Designing a minibinder for a COQ10 START domain protein

How does a small helical protein hold on to a surface where greasy and charged groups lie side by side? That is the problem at this site, where strands and loops present valines and leucines among glutamates, arginines and exposed backbone. Covering the nonpolar groups is generally favorable, but any polar group covered along the way gives up water and needs something in return.

Our target is a coenzyme Q-binding protein COQ10 START domain-containing protein from Dermatophilaceae: MTEYVETVDIAVDPQLLFDYLADVANLPRYMPRLSRAEEAGDGAVSVTAAPRLADGSRVEVEGTAWTRVDAPGRTFSWGSVGGRHGYRGSFDIDAHEGGSSLTVRIMSERADADSVRAGLRDVLASIKRLTEGGTTT

We begin with this 65-residue binder: SESELVIAGLKAFKKEVKEDYGMSPKDFEKNLRNFLKVKGFKDASEMNFKDYDEFTDVIKDFLTN

This is the structural model for those sequences.
Amino acid sequence: MTEYVETVDIAVDPQLLFDYLADVANLPRYMPRLSRAEEAGDGAVSVTAAPRLADGSRVEVEGTAWTRVDAPGRTFSWGSVGGRHGYRGSFDIDAHEGGSSLTVRIMSERADADSVRAGLRDVLASIKRLTEGGTTT
Amino acid sequence: SESELVIAGLKAFKKEVKEDYGMSPKDFEKNLRNFLKVKGFKDASEMNFKDYDEFTDVIKDFLTN
Repeated sequence: MTEYVETVDIAVDPQLLFDYLADVANLPRYMPRLSRAEEAGDGAVSVTAAPRLADGSRVEVEGTAWTRVDAPGRTFSWGSVGGRHGYRGSFDIDAHEGGSSLTVRIMSERADADSVRAGLRDVLASIKRLTEGGTTT
Repeated sequence: SESELVIAGLKAFKKEVKEDYGMSPKDFEKNLRNFLKVKGFKDASEMNFKDYDEFTDVIKDFLTN
């Protein structure tokens, strides 16, 4: 289990940024591997991905994750349901002049650190683009 | 046979992902059915070792992000 941490500055009010990230309907917008995410009650979220097979076709893979508001306006976390080899992560938002500092932390069994970190930077870049473009409400 | 080994592997993998990653048996069977449909297979008896490896890689990648 390895921890990966990435941070970005986002020119958006911390409360607006938090509200955007914690809204389950927005997950597929900034997590490009997800094609669908729906609340399933009590913090559970039904998630769907559509990875490509070797022949180029897509297969839907469905599962369940949990989400949790650890600190309203500041910390939102998620993870796999059950098991000893699961994943978990968090978004932490700090206010500063000019907007927010958004940190993502994940704990994962993945050992390909360069690929994991690049993926995290892509997610953060997507969140920055989506929220600074005036899509939060 | 190859088919018998694949089917035994799928049973073991179903237990593994439930115990290690919390994927329910219902979700596992749905995901397997989706894979079989994309491959054009009637059931798991048509899978070879390459298909088995591809399926398990896809599920593990999903579960570990």

Every structure and binding change you will meet is a computational prediction, and none is an observation. Each variant makes one replacement in the current lead, the best design so far, and is compared with it. The replaced residue is always the binder's, and the partners it touches are the target's unless I say otherwise.

1. Let's begin in helix 1 with Y21F, where the tyrosine rests against His85. Predicted binding is about the same, so the starting design remains the current lead. Phenylalanine keeps the contact, which suggests that the hydroxyl contributes little.

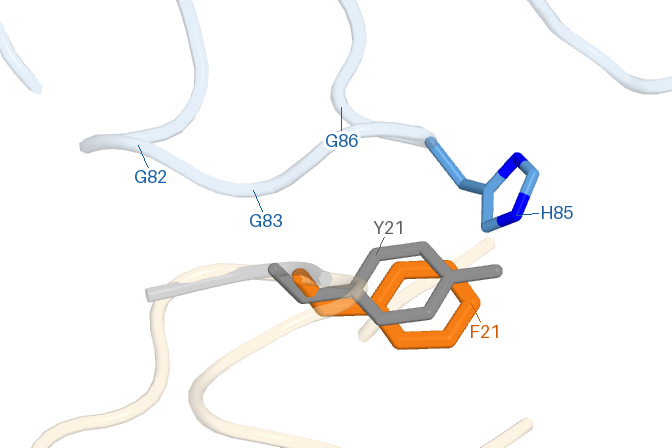
Y21F beside target Gly82, Gly83, His85 and Gly86, with the old side chain gray, the new one orange and the target's residues blue. In every panel, a dashed line is a polar contact in that particular model; the description keeps to bonds found in a majority of the models.

2. In helix 2, F35M replaces a ring that leans on Leu53. The score hardly moves, and we keep phenylalanine. The flexible methionine reaches both Leu53 and Val59, but apparently covers this nonpolar patch no more usefully.

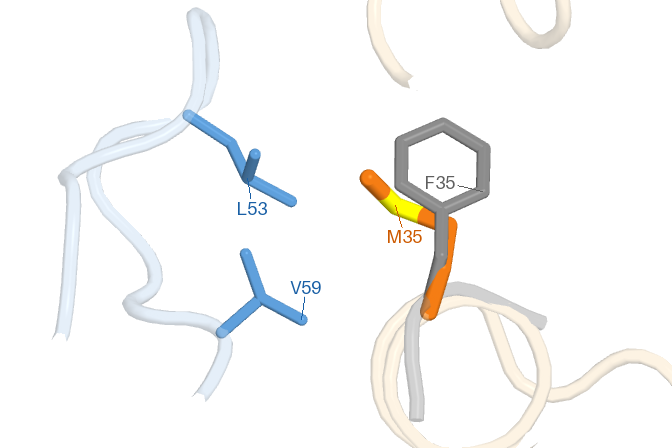
F35M with target Leu53 and Val59.

3. Next comes N34Y, at an asparagine that hydrogen bonds to the backbone of Glu60. This variant is predicted to bind about as tightly, and is set aside. Tyrosine lies against Glu60 and Glu62 and hydrogen bonds to the latter, while the backbone bond and the packing of binder Lys30 on Glu62 disappear. Gains and losses plausibly cancel.

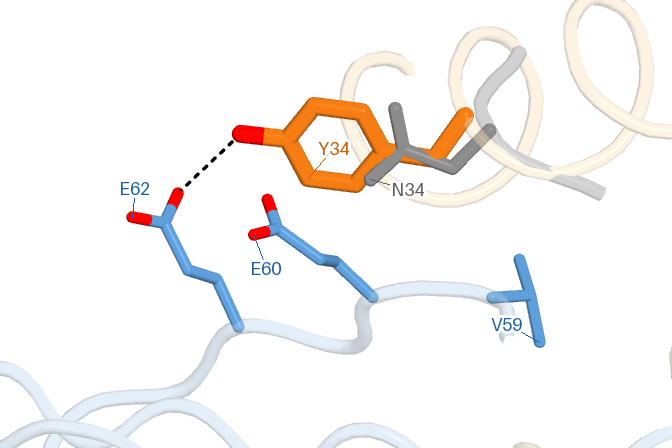
N34Y with target Val59, Glu60 and Glu62.

4. Over in helix 3, E54L removes a glutamate that touches Leu53 and hydrogen bonds to the backbone of Ala54. It is a tie by the score, so glutamate stays. Leucine simply rests on Ala54. Elsewhere, binder Lys39 forms a salt bridge with Asp55, and binder Val58 meets Pro51 and Leu53, perhaps making up for the lost bond.

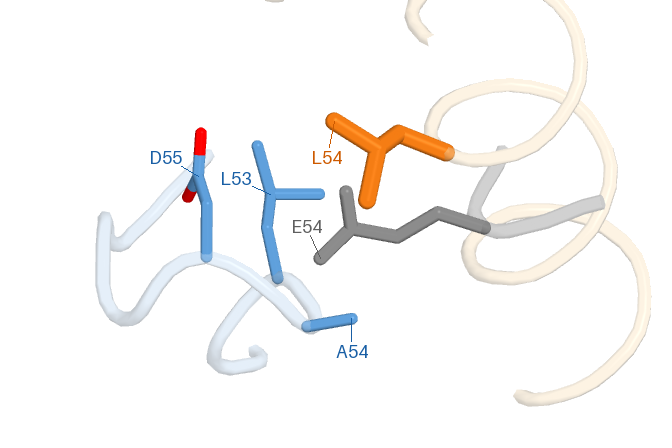
E54L with target Leu53, Ala54 and Asp55.

5. E19I alters a helix 1 glutamate that only grazes Gly83 and Arg84. Predicted binding is essentially unchanged, and so is the current lead. Isoleucine is equally remote, probably too far away for its greasiness to matter.

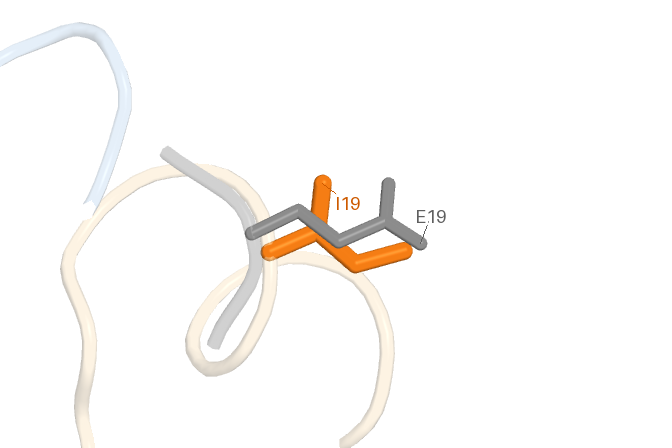
E19I, with no target residue near enough to be drawn.

6. With E54R we reverse the charge of the glutamate that contacts Leu53 and the Ala54 backbone. The variant is predicted to bind more weakly, and is dropped. Arginine still touches Leu53, but the hydrogen bond goes, as does binder Phe35's contact with Leu53. Leucine lost that bond without penalty, so the likelier trouble is disturbed packing with nothing to compensate.

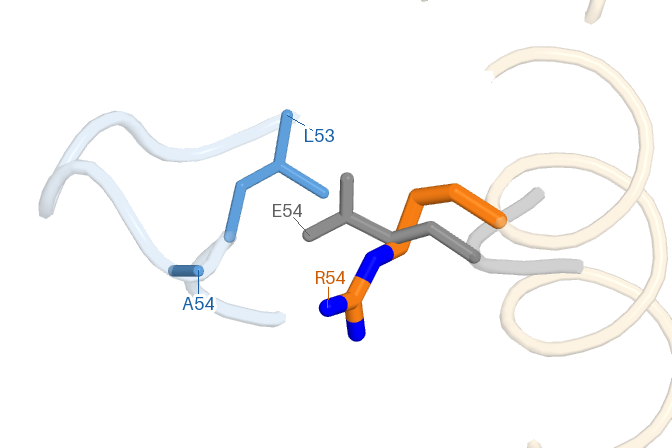
E54R with target Leu53 and Ala54.

7. K30Q takes away a helix 2 lysine that lies along Glu62 and forms a salt bridge with it. The two designs come out about level by the score, and lysine is retained. Glutamine scarcely reaches Glu62, while binder Asp27 gains a hydrogen bond to Thr64. That may offset the loss, or the bridge may be worth little.

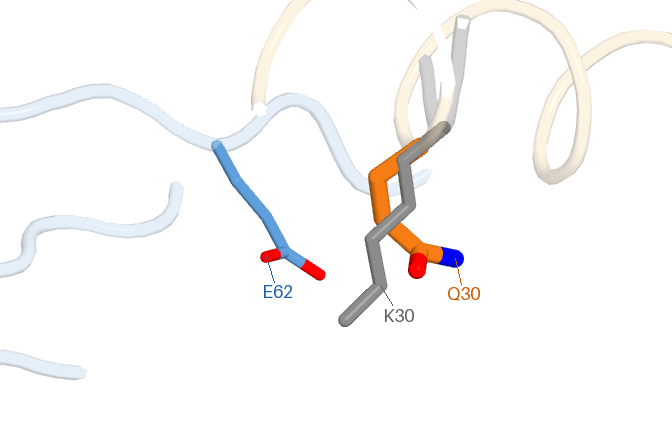
K30Q with target Glu62.

8. F35Y adds a hydroxyl to the ring sitting on Leu53. We see no real change in predicted binding, and do not adopt it. Tyrosine makes the same contact, and its hydroxyl finds no partner on the target.

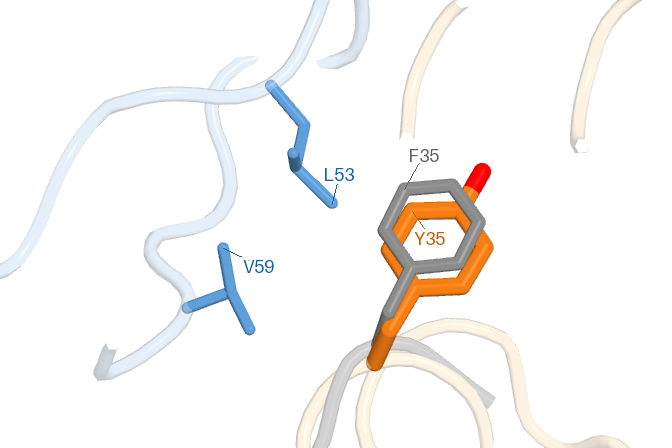
F35Y with target Leu53 and Val59.

9. At the binder's C-terminus, N65Q lengthens an asparagine that lies against Arg33. The result is comparable by the score, so asparagine stays. Glutamine also lies against Arg33, and a longer amide seems to offer nothing new.

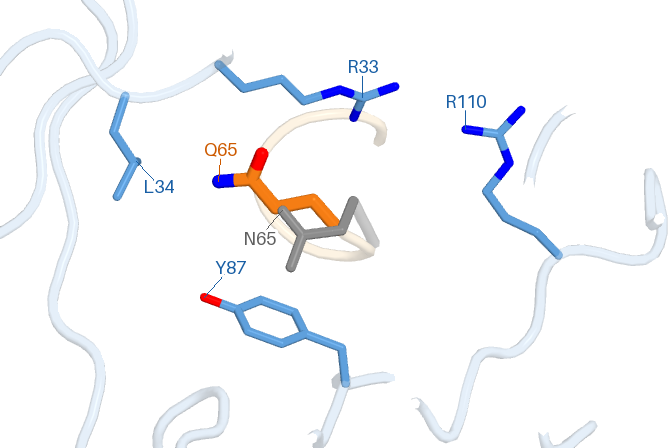
N65Q with target Arg33, Leu34, Tyr87 and Arg110.

10. F35L swaps the aromatic contact with Leu53 for an aliphatic side chain. Predicted binding holds steady, and the current lead stands. Leucine touches Leu53 too, so in this design the patch appears to accept several nonpolar shapes.

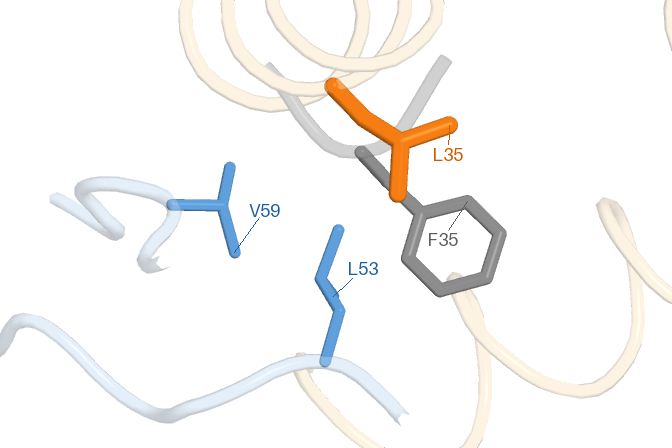
F35L with target Leu53 and Val59.

11. In helix 3, L63M replaces a leucine that just brushes Tyr87. The variant is predicted to bind much as before, and we leave it behind. Methionine gets no closer, which probably explains the indifference.

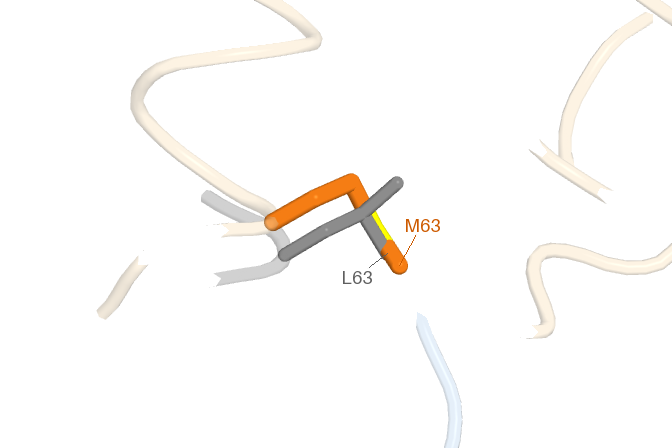
L63M, with no target residue near enough to be drawn.

12. Now take D27H, in helix 2, where aspartate hovers at the edge of Glu62, Gly63 and Thr64. Predicted binding is stronger, and this variant becomes the current lead. Histidine settles against Glu62 and Gly63. It likely helps in two ways, by laying a ring on the strand and by removing a negative charge near a glutamate.

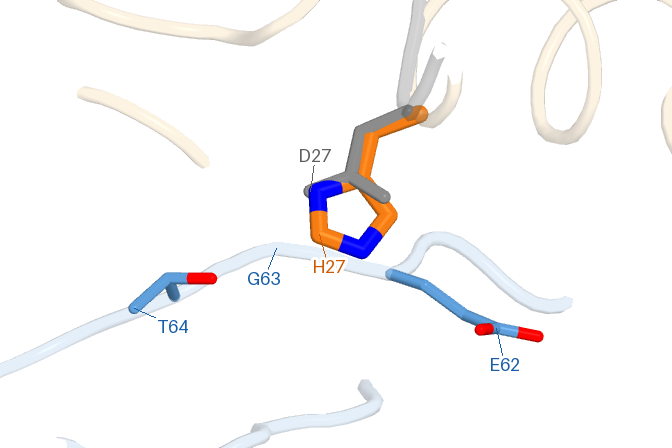
D27H with target Glu62, Gly63 and Thr64.

13. N65M replaces the terminal asparagine, which in the current lead touches Arg33 and hydrogen bonds to Arg110. This variant is superior by the score, so we carry Met65 forward along with His27. Methionine packs against Arg33, Leu34 and Tyr87. The Arg110 bond is lost, as are binder Asp20's backbone hydrogen bonds to Arg84 and His85. Since glutamine brought no gain earlier, nonpolar surface seems to count for more than length alone.

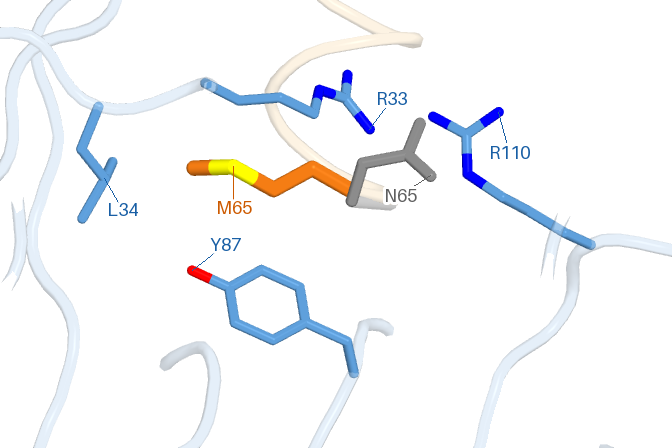
N65M with target Arg33, Leu34, Tyr87 and Arg110.

14. H27D puts aspartate back where histidine now rests on Glu62 and Gly63. Predicted binding is far weaker, and histidine keeps its place. The packing vanishes and the carboxylate sits close to Glu62, where like charges presumably repel. We now have the same preference with either Asn65 or Met65 in the binder.

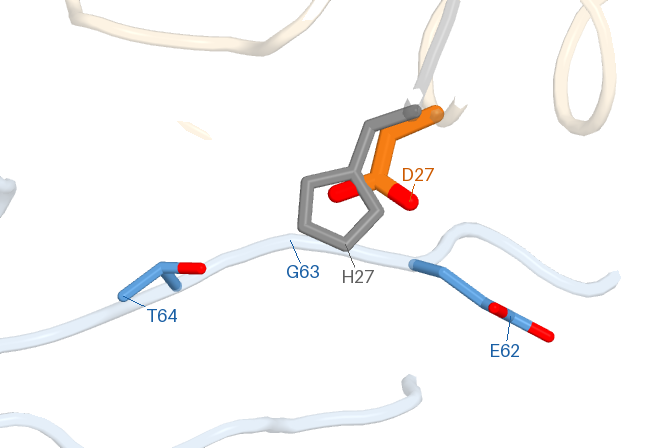
H27D with target Glu62, Gly63 and Thr64.

15. N31Y replaces a helix 2 asparagine that touches Val61 and hydrogen bonds to the backbone of Glu62. It is inferior by the score and goes no further. Tyrosine covers Val59 and Val61, binder Asp20 regains its backbone bonds, and binder Val58 reaches Pro51. But the bond to Glu62 is gone and binder Met65 leaves Tyr87, suggesting that the larger ring shifts the fit at a net cost.

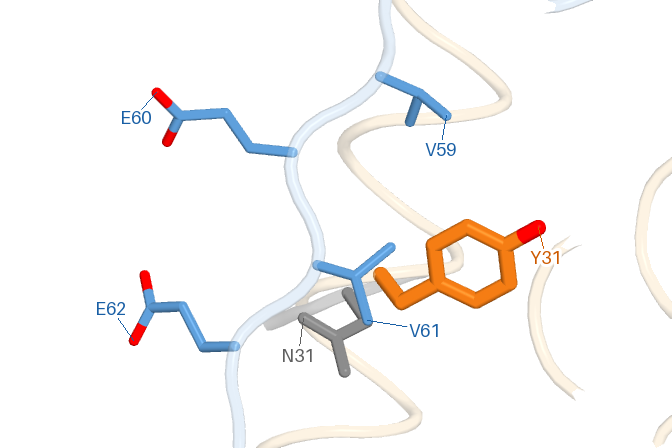
N31Y with target Val59, Glu60, Val61 and Glu62.

16. Further along helix 2, V38N puts an amide in place of a valine that packs against Val59. The variant is predicted to bind more weakly, so valine stays. Asparagine hydrogen bonds to Ser57 and the backbone of Arg58, but gives up Val59. Bonds that water could equally supply may be poor payment for a nonpolar contact.

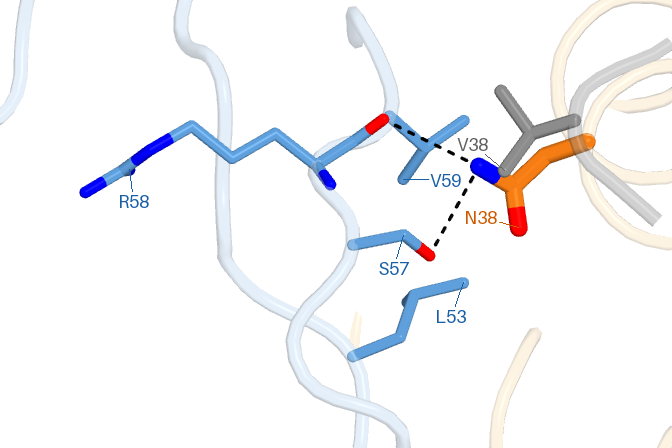
V38N with target Leu53, Ser57, Arg58 and Val59.

17. We return to F35Y, at the ring on Leu53, now with His27 and Met65 in the binder. Predicted binding is weaker, and phenylalanine remains. Tyrosine still touches Leu53, and binder Asp20 even recovers a backbone bond to Arg84, so the contacts do not explain the decline. Notice that a replacement tolerated in one design need not be tolerated in another.

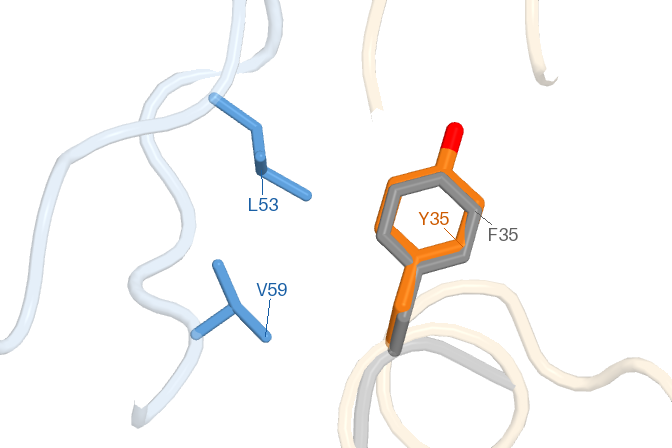
F35Y with target Leu53 and Val59.

18. V38Y installs a large ring where valine meets Val59. This variant is far inferior by the score, and is discarded. Tyrosine touches Leu53, Ser57 and Val59 and hydrogen bonds to Asp55 and Ser57. Meanwhile binder Phe35 loses Leu53, and binder Glu54 loses its bond to Ala54. The ring probably crowds its neighbors away from this loop.

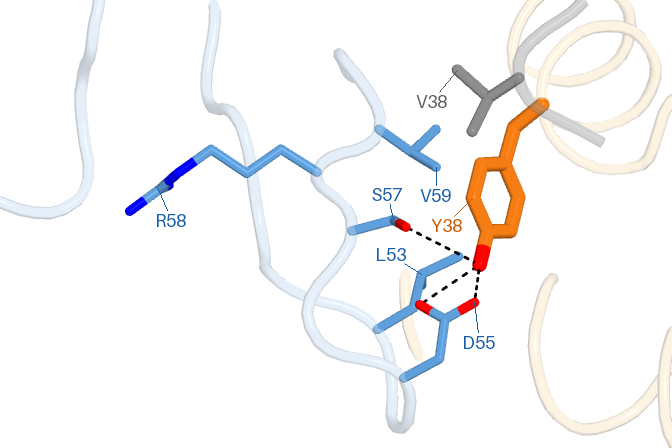
V38Y with target Leu53, Asp55, Ser57, Arg58 and Val59.

19. In helix 3, I59F enlarges an isoleucine that rests on Val61. It is predicted to bind more weakly, and we keep isoleucine. Phenylalanine holds the same contact, binder Val58 reaches Pro51, and binder Asp20 regains a backbone bond to His85. However, binder His27 comes off Glu62, so the extra bulk may be nudging the binder out of position.

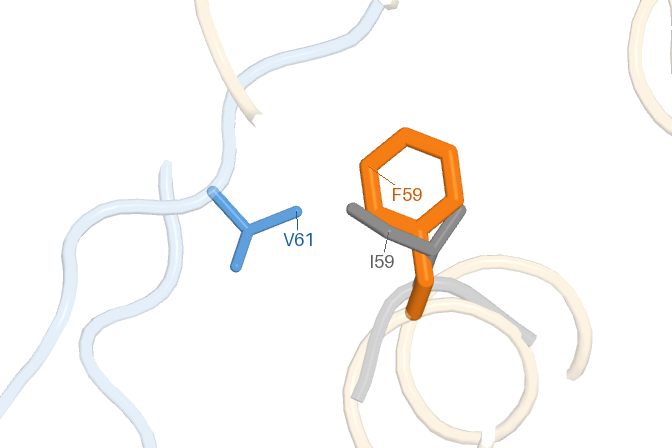
I59F with target Val61.

The best design overall therefore carries D27H and N65M. It is far superior to the start by the score, and its interface is modelled with confidence.

Here is its sequence: SESELVIAGLKAFKKEVKEDYGMSPKHFEKNLRNFLKVKGFKDASEMNFKDYDEFTDVIKDFLTM

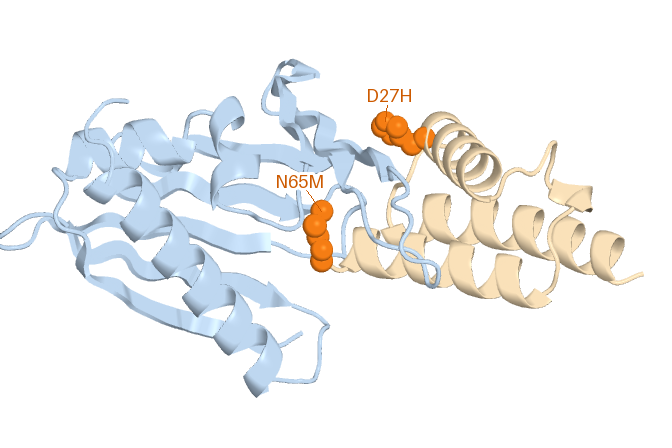
The whole final complex, with the target pale blue, the binder pale orange and the side chains that differ from the start as orange spheres.

So what does this target want? The predictions favor histidine at binder position 27, against target Glu62 and Gly63, and a flexible nonpolar side chain such as methionine at 65, against target Arg33, Leu34 and Tyr87. They favor compact hydrophobic residues at 38 and 59, facing target Val59 and Val61, and a small amide at 31 to bond with the strand backbone. At 35, a nonpolar residue should cover target Leu53, with phenylalanine the safest choice.

Binder Phe62 spans target Val47, Ala49 and Val61 through Gly63, and binder Asp61 pairs with target Arg33, although neither is tested here. Binder positions 21, 30 and 34 make contacts but each tolerates the one alternative tried.

The predictions argue against aspartate at binder position 27, arginine at 54, asparagine at 38, and bulky rings at 31, 38 or 59. Added hydrogen bonds are no guarantee of stronger predicted binding here, so judge each new contact together with whatever it displaces.